# Nanobody mutants against a streptococcal DNA processing protein A domain

The target was the sterile alpha motif domain-containing DNA processing protein A from Streptococcus.

Target sequence: MDNFDIYKLKTAGLTNQQVINVLEYAEIREKELSVKDMAVVSECRNPALFIEKYLQLDDDLLRQEFEKFPSFSILEDVYPWDLSEIYNPPVLLFIKVIWIC

Starting nanobody, numbered sequentially along the chain: QVQLVESGGGSVQAGGSLRLSCAASGRTDRRYPMAWFRQAPGKERENVAVIAAFTGITYYAESVKGRFTISRDNAKNTVYLQMNSLKPEDTAVYYCAAFDRGLRRKFTAENAAYWGQGTQVTVSS

The two are predicted to dock like this:
Amino acid sequence: MDNFDIYKLKTAGLTNQQVINVLEYAEIREKELSVKDMAVVSECRNPALFIEKYLQLDDDLLRQEFEKFPSFSILEDVYPWDLSEIYNPPVLLFIKVIWIC
Amino acid sequence: QVQLVESGGGSVQAGGSLRLSCAASGRTDRRYPMAWFRQAPGKERENVAVIAAFTGITYYAESVKGRFTISRDNAKNTVYLQMNSLKPEDTAVYYCAAFDRGLRRKFTAENAAYWGQGTQVTVSS
């Protein structure tokens, strides 16, 4: 999964913690996850709503919005260490604007 | 730089238990994905268990699943491998490894950023 995948998960309504659950599961298990797998692994409260929102997103349009600014994720070494240790840390930061959800 | 030191190895009879520790020092204020590897004589070093940096999600090799447990104590900067129901084929040098954080990482020996010196585990029948 890359930073666009993170952006899409957030846009579909996952919290920062729920996104971290998905990202680390995919990395540790070294596999691609279906949207149903992501709903389960995220531990989100409304899996059906998440799946519906996720499947409605247009990747081309969403990528155009995503690519307006450079970004980095909490799983990257460049992410500020102290920020990763706060309660409910933001999973994705954009260079010009820190986007805290 | 991170320095890793394994301990807790030794000799035990089949069916016994051992607990390995991997103490981290240096740049220990960061959380890394951590793993245990082992290498038996004449064999390649193999992944035994992995623990994620943030969630504690784990992976186990099929040969140890149900018998070994990887865990982490962040306050002590230490990772453990609890080894139960030990078999002679578990005899190996056990190594602790840490991986740099990043997306799309594979947890292979070639990708590990830091290694401990290893601790010997010998299981007699």

All structures and binding outcomes here were computed, and none was measured experimentally.

## A52Y/R101A/L103H/F107H

This mutant ranked far lower than the starting design, and no reliable complex could be modelled. In CDR2, A52 had rested against target E24 and I28. In CDR3, R101 had met target W81, L103 target D2 and L75, and F107 target E27, I28 and E30. Tyrosine may have been too large for the alanine's space, but no mutation could be blamed individually.

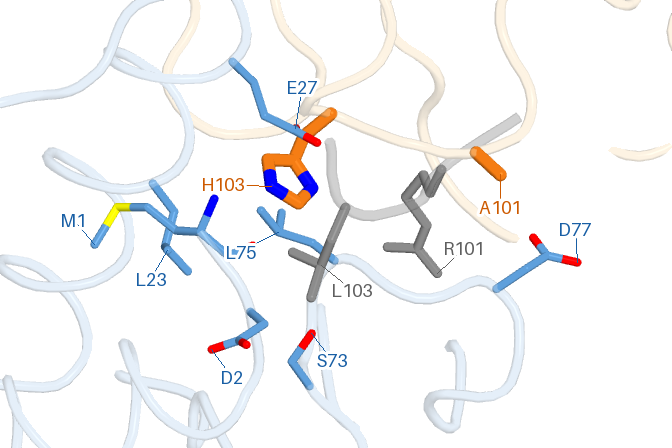
L103H and R101A laid onto the earlier pose near target D2, L75 and D77, with old side chains gray, new ones orange and target residues blue. Dashes in these pictures mark polar contacts in a single prediction; the discussion ignores those that don't recur across predictions.

## F54L/T55N/Y59K/G102Q

Computed binding was essentially unchanged. In CDR2, L54 kept its backbone hydrogen bond to target E24 and exchanged L75 and S84 for I20. N55 gave up its side-chain bond to target E24 for one to N21, and K59 leaned on target I28. In CDR3, Q102 touched target D77 but lost the glycine's backbone bond to L75. Gains and losses may have cancelled, and the starting design remained the current lead.

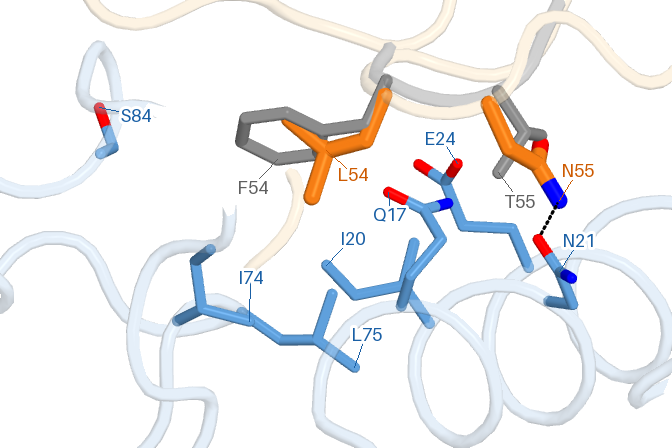
F54L and T55N beside target I20, N21, E24 and I74.

## A52K/T55Q/R101T/R105H

This was a much poorer predicted binder, with no dependable placement on the target. A52 and T55 had both sat against target E24, with T55 hydrogen-bonding to it. R101 had touched target W81, and R105 had only grazed target E27. Longer side chains may have crowded CDR2, although the CDR3 mutations could also have contributed.

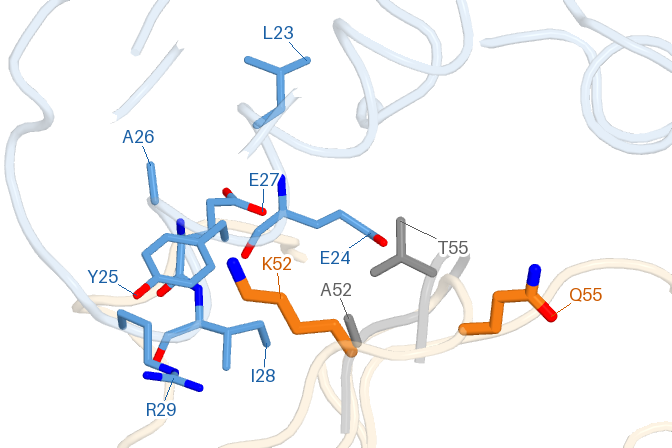
T55Q and A52K laid onto the earlier pose near target E24, Y25 and I28.

## T55S

T55S ranked level with the current lead and was not kept. Serine preserved the backbone and side-chain hydrogen bonds to target E24 but no longer reached I20. The threonine's methyl group therefore seemed dispensable.

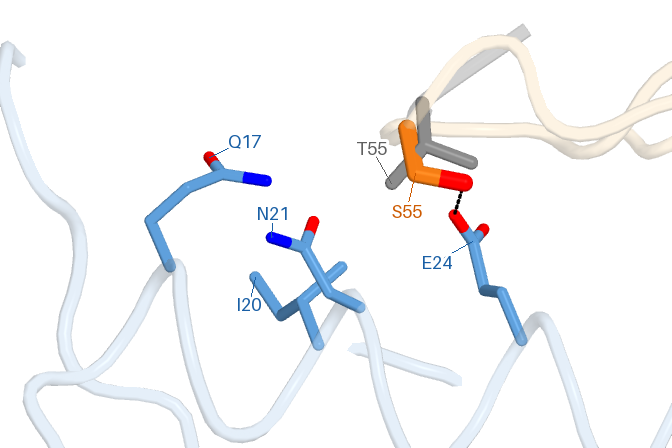
T55S beside target I20, N21 and E24.

## R105L

R105L was expected to reduce affinity. Arginine and leucine alike only brushed target E27 from CDR3, so direct contacts did not explain the drop. Losing a positive charge near an acidic surface was one possible cause.

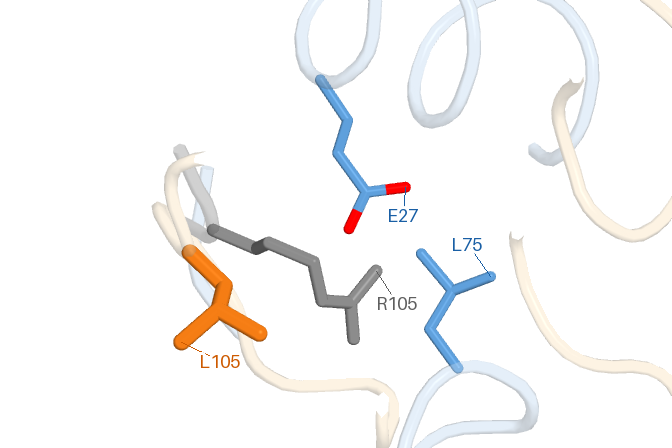
R105L with target E27 and L75.

## K106Q

The ranking hardly moved with K106Q, and it was set aside. The CDR3 lysine had lain against target E30, whereas glutamine made only glancing contact. That interaction apparently contributed little.

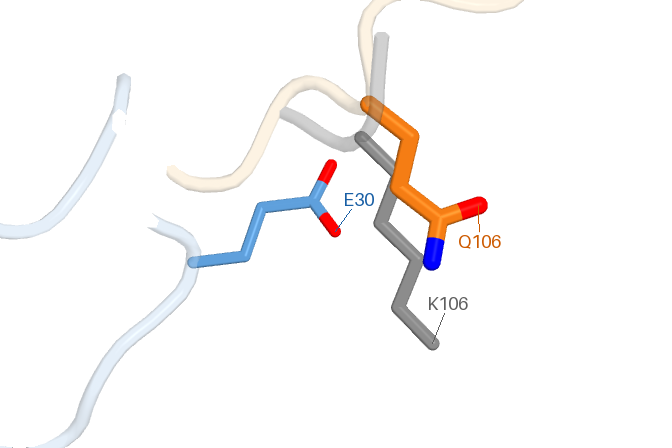
K106Q beside target E30.

## D29E/R101K

Computed binding went down. The longer E29 in CDR1 still touched target W81 but lost the aspartate's hydrogen bonds to it. K101 left target W81 and formed a salt bridge with D77, while binder L103 and K106 lost touch with target D2 and E30, respectively. The new ion pair apparently did not offset the losses.

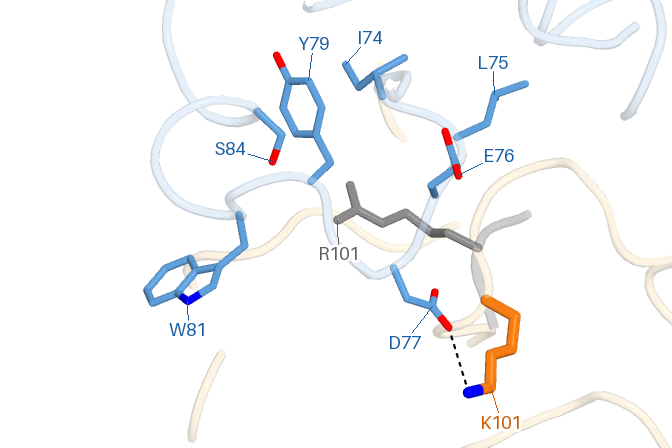
R101K near target D77 and W81.

## R30F/R101Y/G102Y/K106H

This mutant ranked lower than the current lead. In CDR1, F30 lost the arginine's hold on target W81 and the D77 backbone. Y101 lay along target L75, E76 and D77, Y102 hydrogen-bonded to E24 instead of the L75 backbone, and H106 bonded to E30. Binder D29 also came close to the like-charged target E85. That repulsion and the removal of positive charges may have outweighed the new contacts.

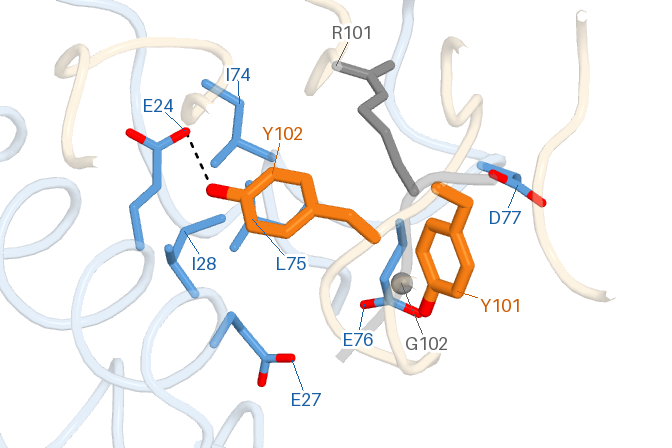
R101Y and G102Y near target E24, L75, E76 and D77.

## F54H/T55W

The pair was expected to reduce affinity sharply, and the model found no trustworthy binding arrangement. F54 had nestled against target I74 and L75, and both positions had hydrogen-bonded to target E24. A more polar ring in the hydrophobic patch, a bulky indole replacing threonine, or both could have disrupted the fit.

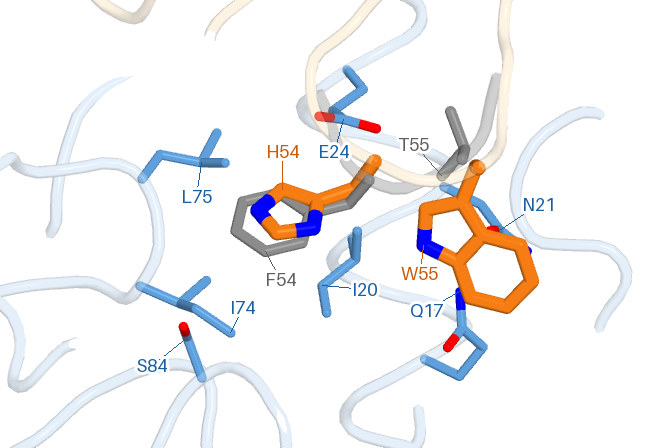
T55W and F54H laid onto the earlier pose near target I20, E24, I74 and L75.

## Y59R

Y59R ranked higher and became the current lead. The tyrosine, just past the CDR2 tip, had only skimmed target I28 and R29. Arginine lay along both, hydrogen-bonded to the I28 backbone and formed a salt bridge with target E30, which binder K106 no longer touched. The guanidinium group probably suited a site offering a backbone carbonyl beside a carboxylate. Lysine had made neither polar interaction in the earlier combination.

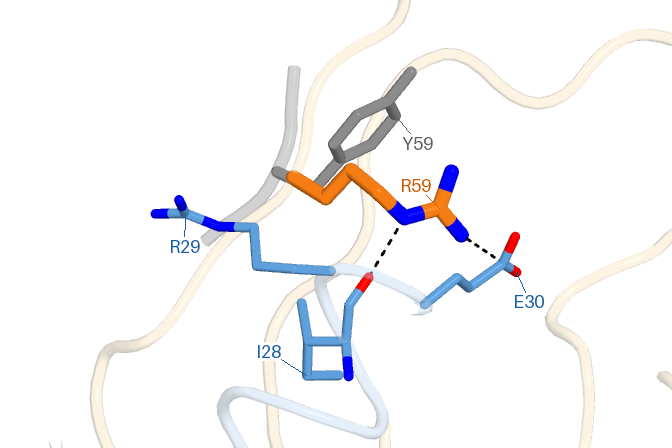
Y59R beside target I28, R29 and E30.

## I51R

Computed binding stayed about level with I51R, which was not carried forward. Neither side chain, at the base of CDR2, did more than graze target I28. Elsewhere, binder R31 gained a hydrogen bond to the target S84 backbone and binder D29 slipped off target W81.

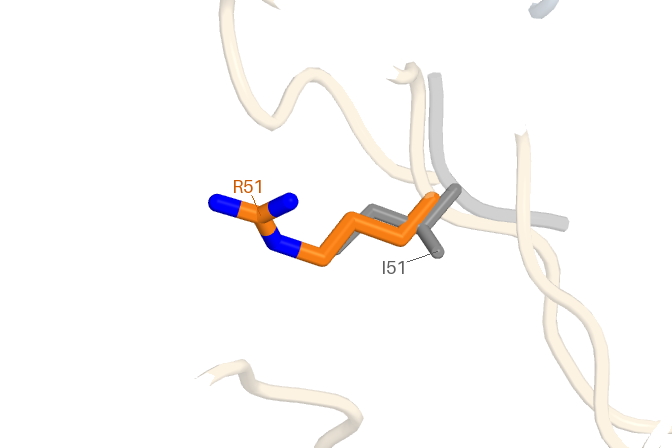
I51R, with no target residue close enough to be drawn.

## F54L

On its own, F54L was neither a better nor a poorer predicted binder, so the current lead stood. Leucine retained target I20, I74 and the backbone bond to E24 while giving up L75 and S84. Binder F107 gained a backbone bond to target E30. An aromatic ring did not appear necessary at position 54.

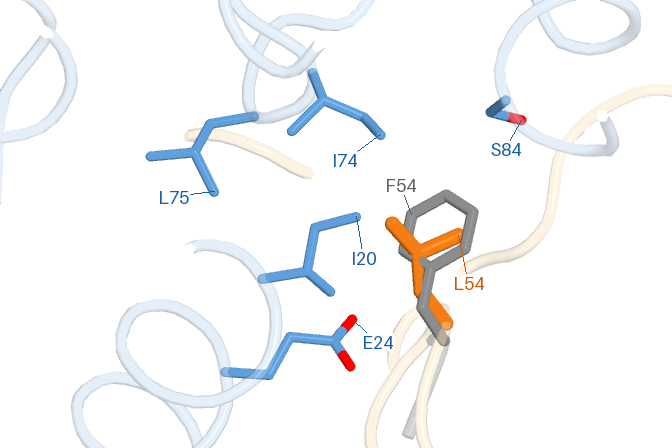
F54L among target I20, E24, I74, L75 and S84.

## D29Q/F54L/G56E/T58V

This combination was expected to enhance affinity, and it became the current lead. Q29 still touched target W81, L54 sat as in the single mutant, E56 made no lasting contact, and V58 kept the backbone bond to target R29. Binder I57 newly reached target N21, and F107 bonded to target E30. Since F54L alone had been neutral, the gain probably involved the other mutations. Removing an acidic residue near target E85 might have helped, but the contacts gave no clear explanation.

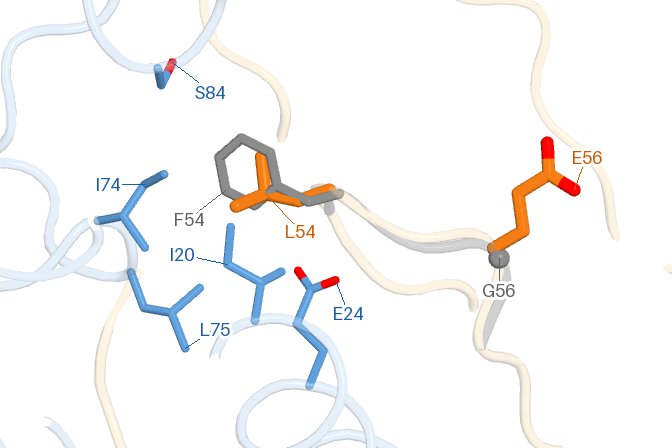
F54L and G56E with target I20, E24, I74 and L75.

## L103Q

L103Q ranked about the same as the current lead and was dropped. Leucine had touched target D2 and L75, while glutamine had no persistent partner. These CDR3 contacts seemed expendable.

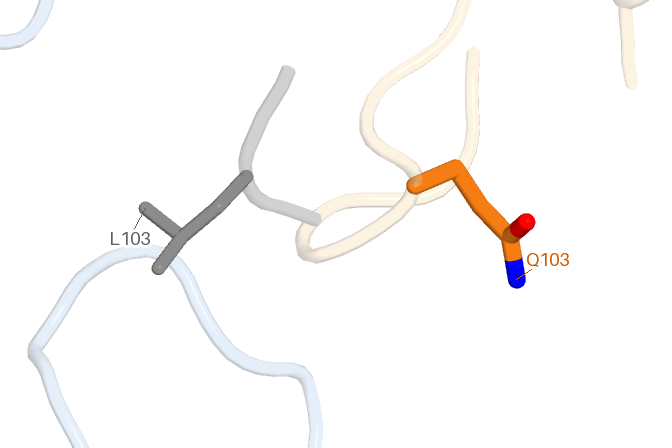
L103Q with the old binder laid onto the new pose and no target residue close enough to be drawn.

## R101L/L103G

Computed binding went up, and this mutant became the current lead. In the preceding lead, R101 had bonded to the target I74 backbone and touched L75, and L103 had met D2 and L75. Neither replacement engaged the target, and G102 lost its backbone bond to L75. CDR1 rearranged: binder R30 switched its hydrogen bond from the backbone of target D77 to that of L75, and Q29 moved from target W81 to D77. Withdrawing CDR3 may have let CDR1 settle against this target loop, though neither mutation was tested alone.

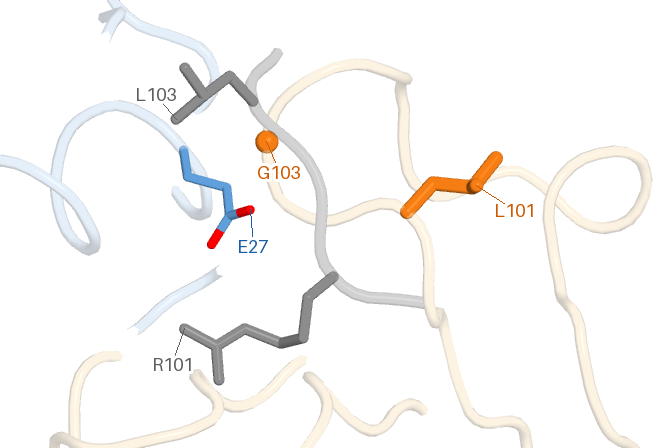
R101L and L103G near target E27, with the old binder laid onto the new pose.

## T28Y/R31Y/I51V/L54F

The result was a poorer predicted binder. In CDR1, Y28 made fuller contact with target W81, and Y31 spread over W81, S84 and E85, replacing the arginine's salt bridge to E85 with a hydrogen bond. V51 remained marginal, and F54 lost target I20. Binder Q29 and R30 also let go of target D77 and L75, respectively. The added aromatic surface apparently did not compensate for the lost interactions.

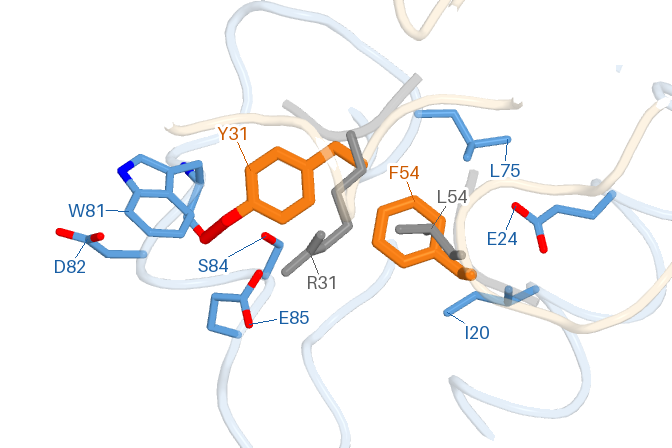
L54F and R31Y with target I20, E24, L75, W81 and E85.

## R31I/V50I

This mutant ranked far lower, and the nanobody docked differently. I31 lost both the salt bridge to target E85 and the contact with W81, while I50 pressed more firmly on target I28. Binder T28 and Y32 hydrogen-bonded to target E85 instead, but Q29 and R30 lost their contacts with target D77 and L75. R31 may have been anchoring CDR1, although the added bulk at position 50 could also have moved the binder.

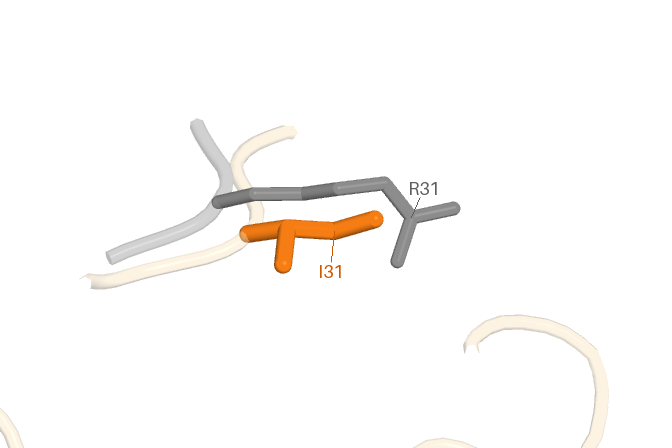
R31I with the old binder laid onto the new pose and no target residue close enough to be drawn.

## L54F/G103R

These mutations were expected to reduce affinity. F54 traded target I20 and L75 for S84, and R103, like the glycine, stayed clear of the target. Binder Q29, R30 and I57 lost close contact with target D77, L75 and N21, respectively. Phenylalanine and leucine had been interchangeable earlier, so the cause may have been R103 or a changed preference in this background.

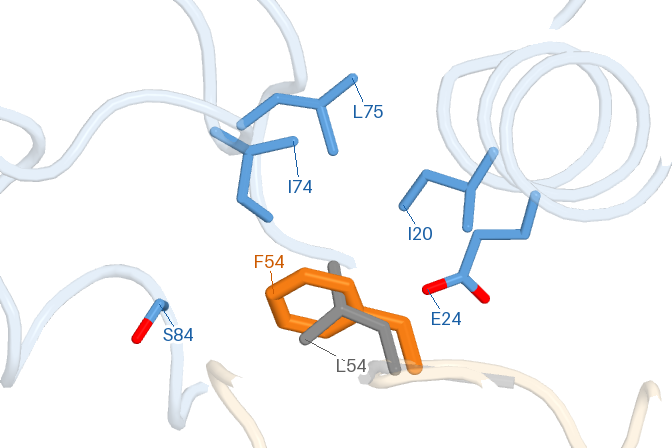
L54F among target I20, E24, I74, L75 and S84.

## R27V/I57K/D100R/G103N

Computed binding went down steeply, and the binder moved on the target. I57 had spanned target N21, E24, Y25 and I28, whereas K57 kept E24 and Y25 and reached out to form a salt bridge with E43. V27 and N103 stayed out of contact, and R100 only brushed target D77. Binder Q29 and R30 again lost target D77 and L75. A charged side chain probably fitted the surface around target Y25 and I28 less well, but I57K was not isolated.

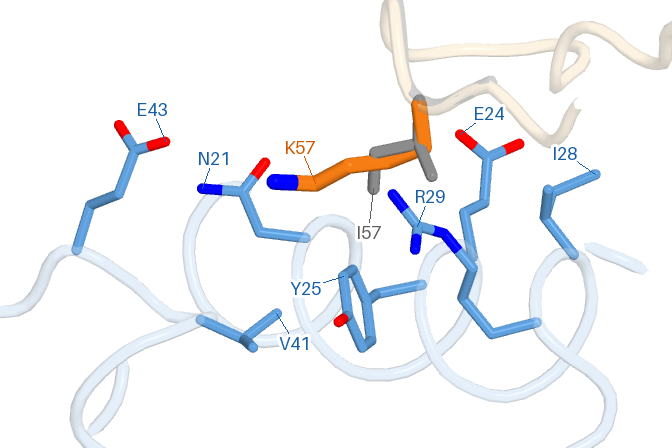
I57K near target N21, E24, Y25, I28 and E43.

## The final design

The best design overall carried D29Q/F54L/G56E/T58V/Y59R/R101L/L103G. It ranked far higher than the start, and its interface was modelled with confidence.

Final sequence: QVQLVESGGGSVQAGGSLRLSCAASGRTQRRYPMAWFRQAPGKERENVAVIAALTEIVRYAESVKGRFTISRDNAKNTVYLQMNSLKPEDTAVYYCAAFDLGGRRKFTAENAAYWGQGTQVTVSS

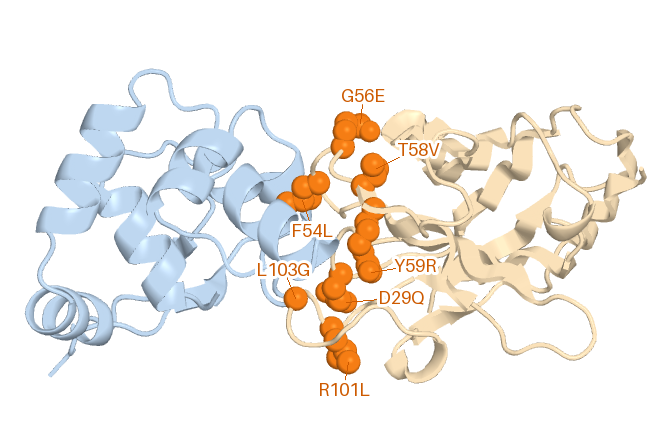
The final complex, with the target pale blue, the binder pale orange and the side chains that differ from the start as orange spheres.

## What the target wanted from a binder

The predictions favored a close fit of CDR2 against the target helix bearing E24 and I28. The backbone at binder positions 53 to 55 hydrogen-bonded to target E24, flanked by a small A52 and a hydrophobic I57. Position 54 suited a hydrophobic side chain facing target I20, I74 and L75, with leucine in the best design. Position 55 accepted small polar residues. The clearest single gain came from arginine at 59, which engaged target E30 and the I28 backbone.

In CDR1, the favored designs kept R30 against target L75 to D77 and R31 against W81 and E85, with a neutral glutamine at 29. CDR3 contributed through F107 at target E27, I28 and E30, and R105 ranked above leucine despite little contact. Positions 101 and 103 did not need to touch the target.

The predictions argued against large residues at 52 or 55, histidine at 54, lysine at 57 and replacement of R30 or R31, although all of these were tested only in combinations. New aromatic contacts and salt bridges did not improve computed binding when established interactions were lost along with them.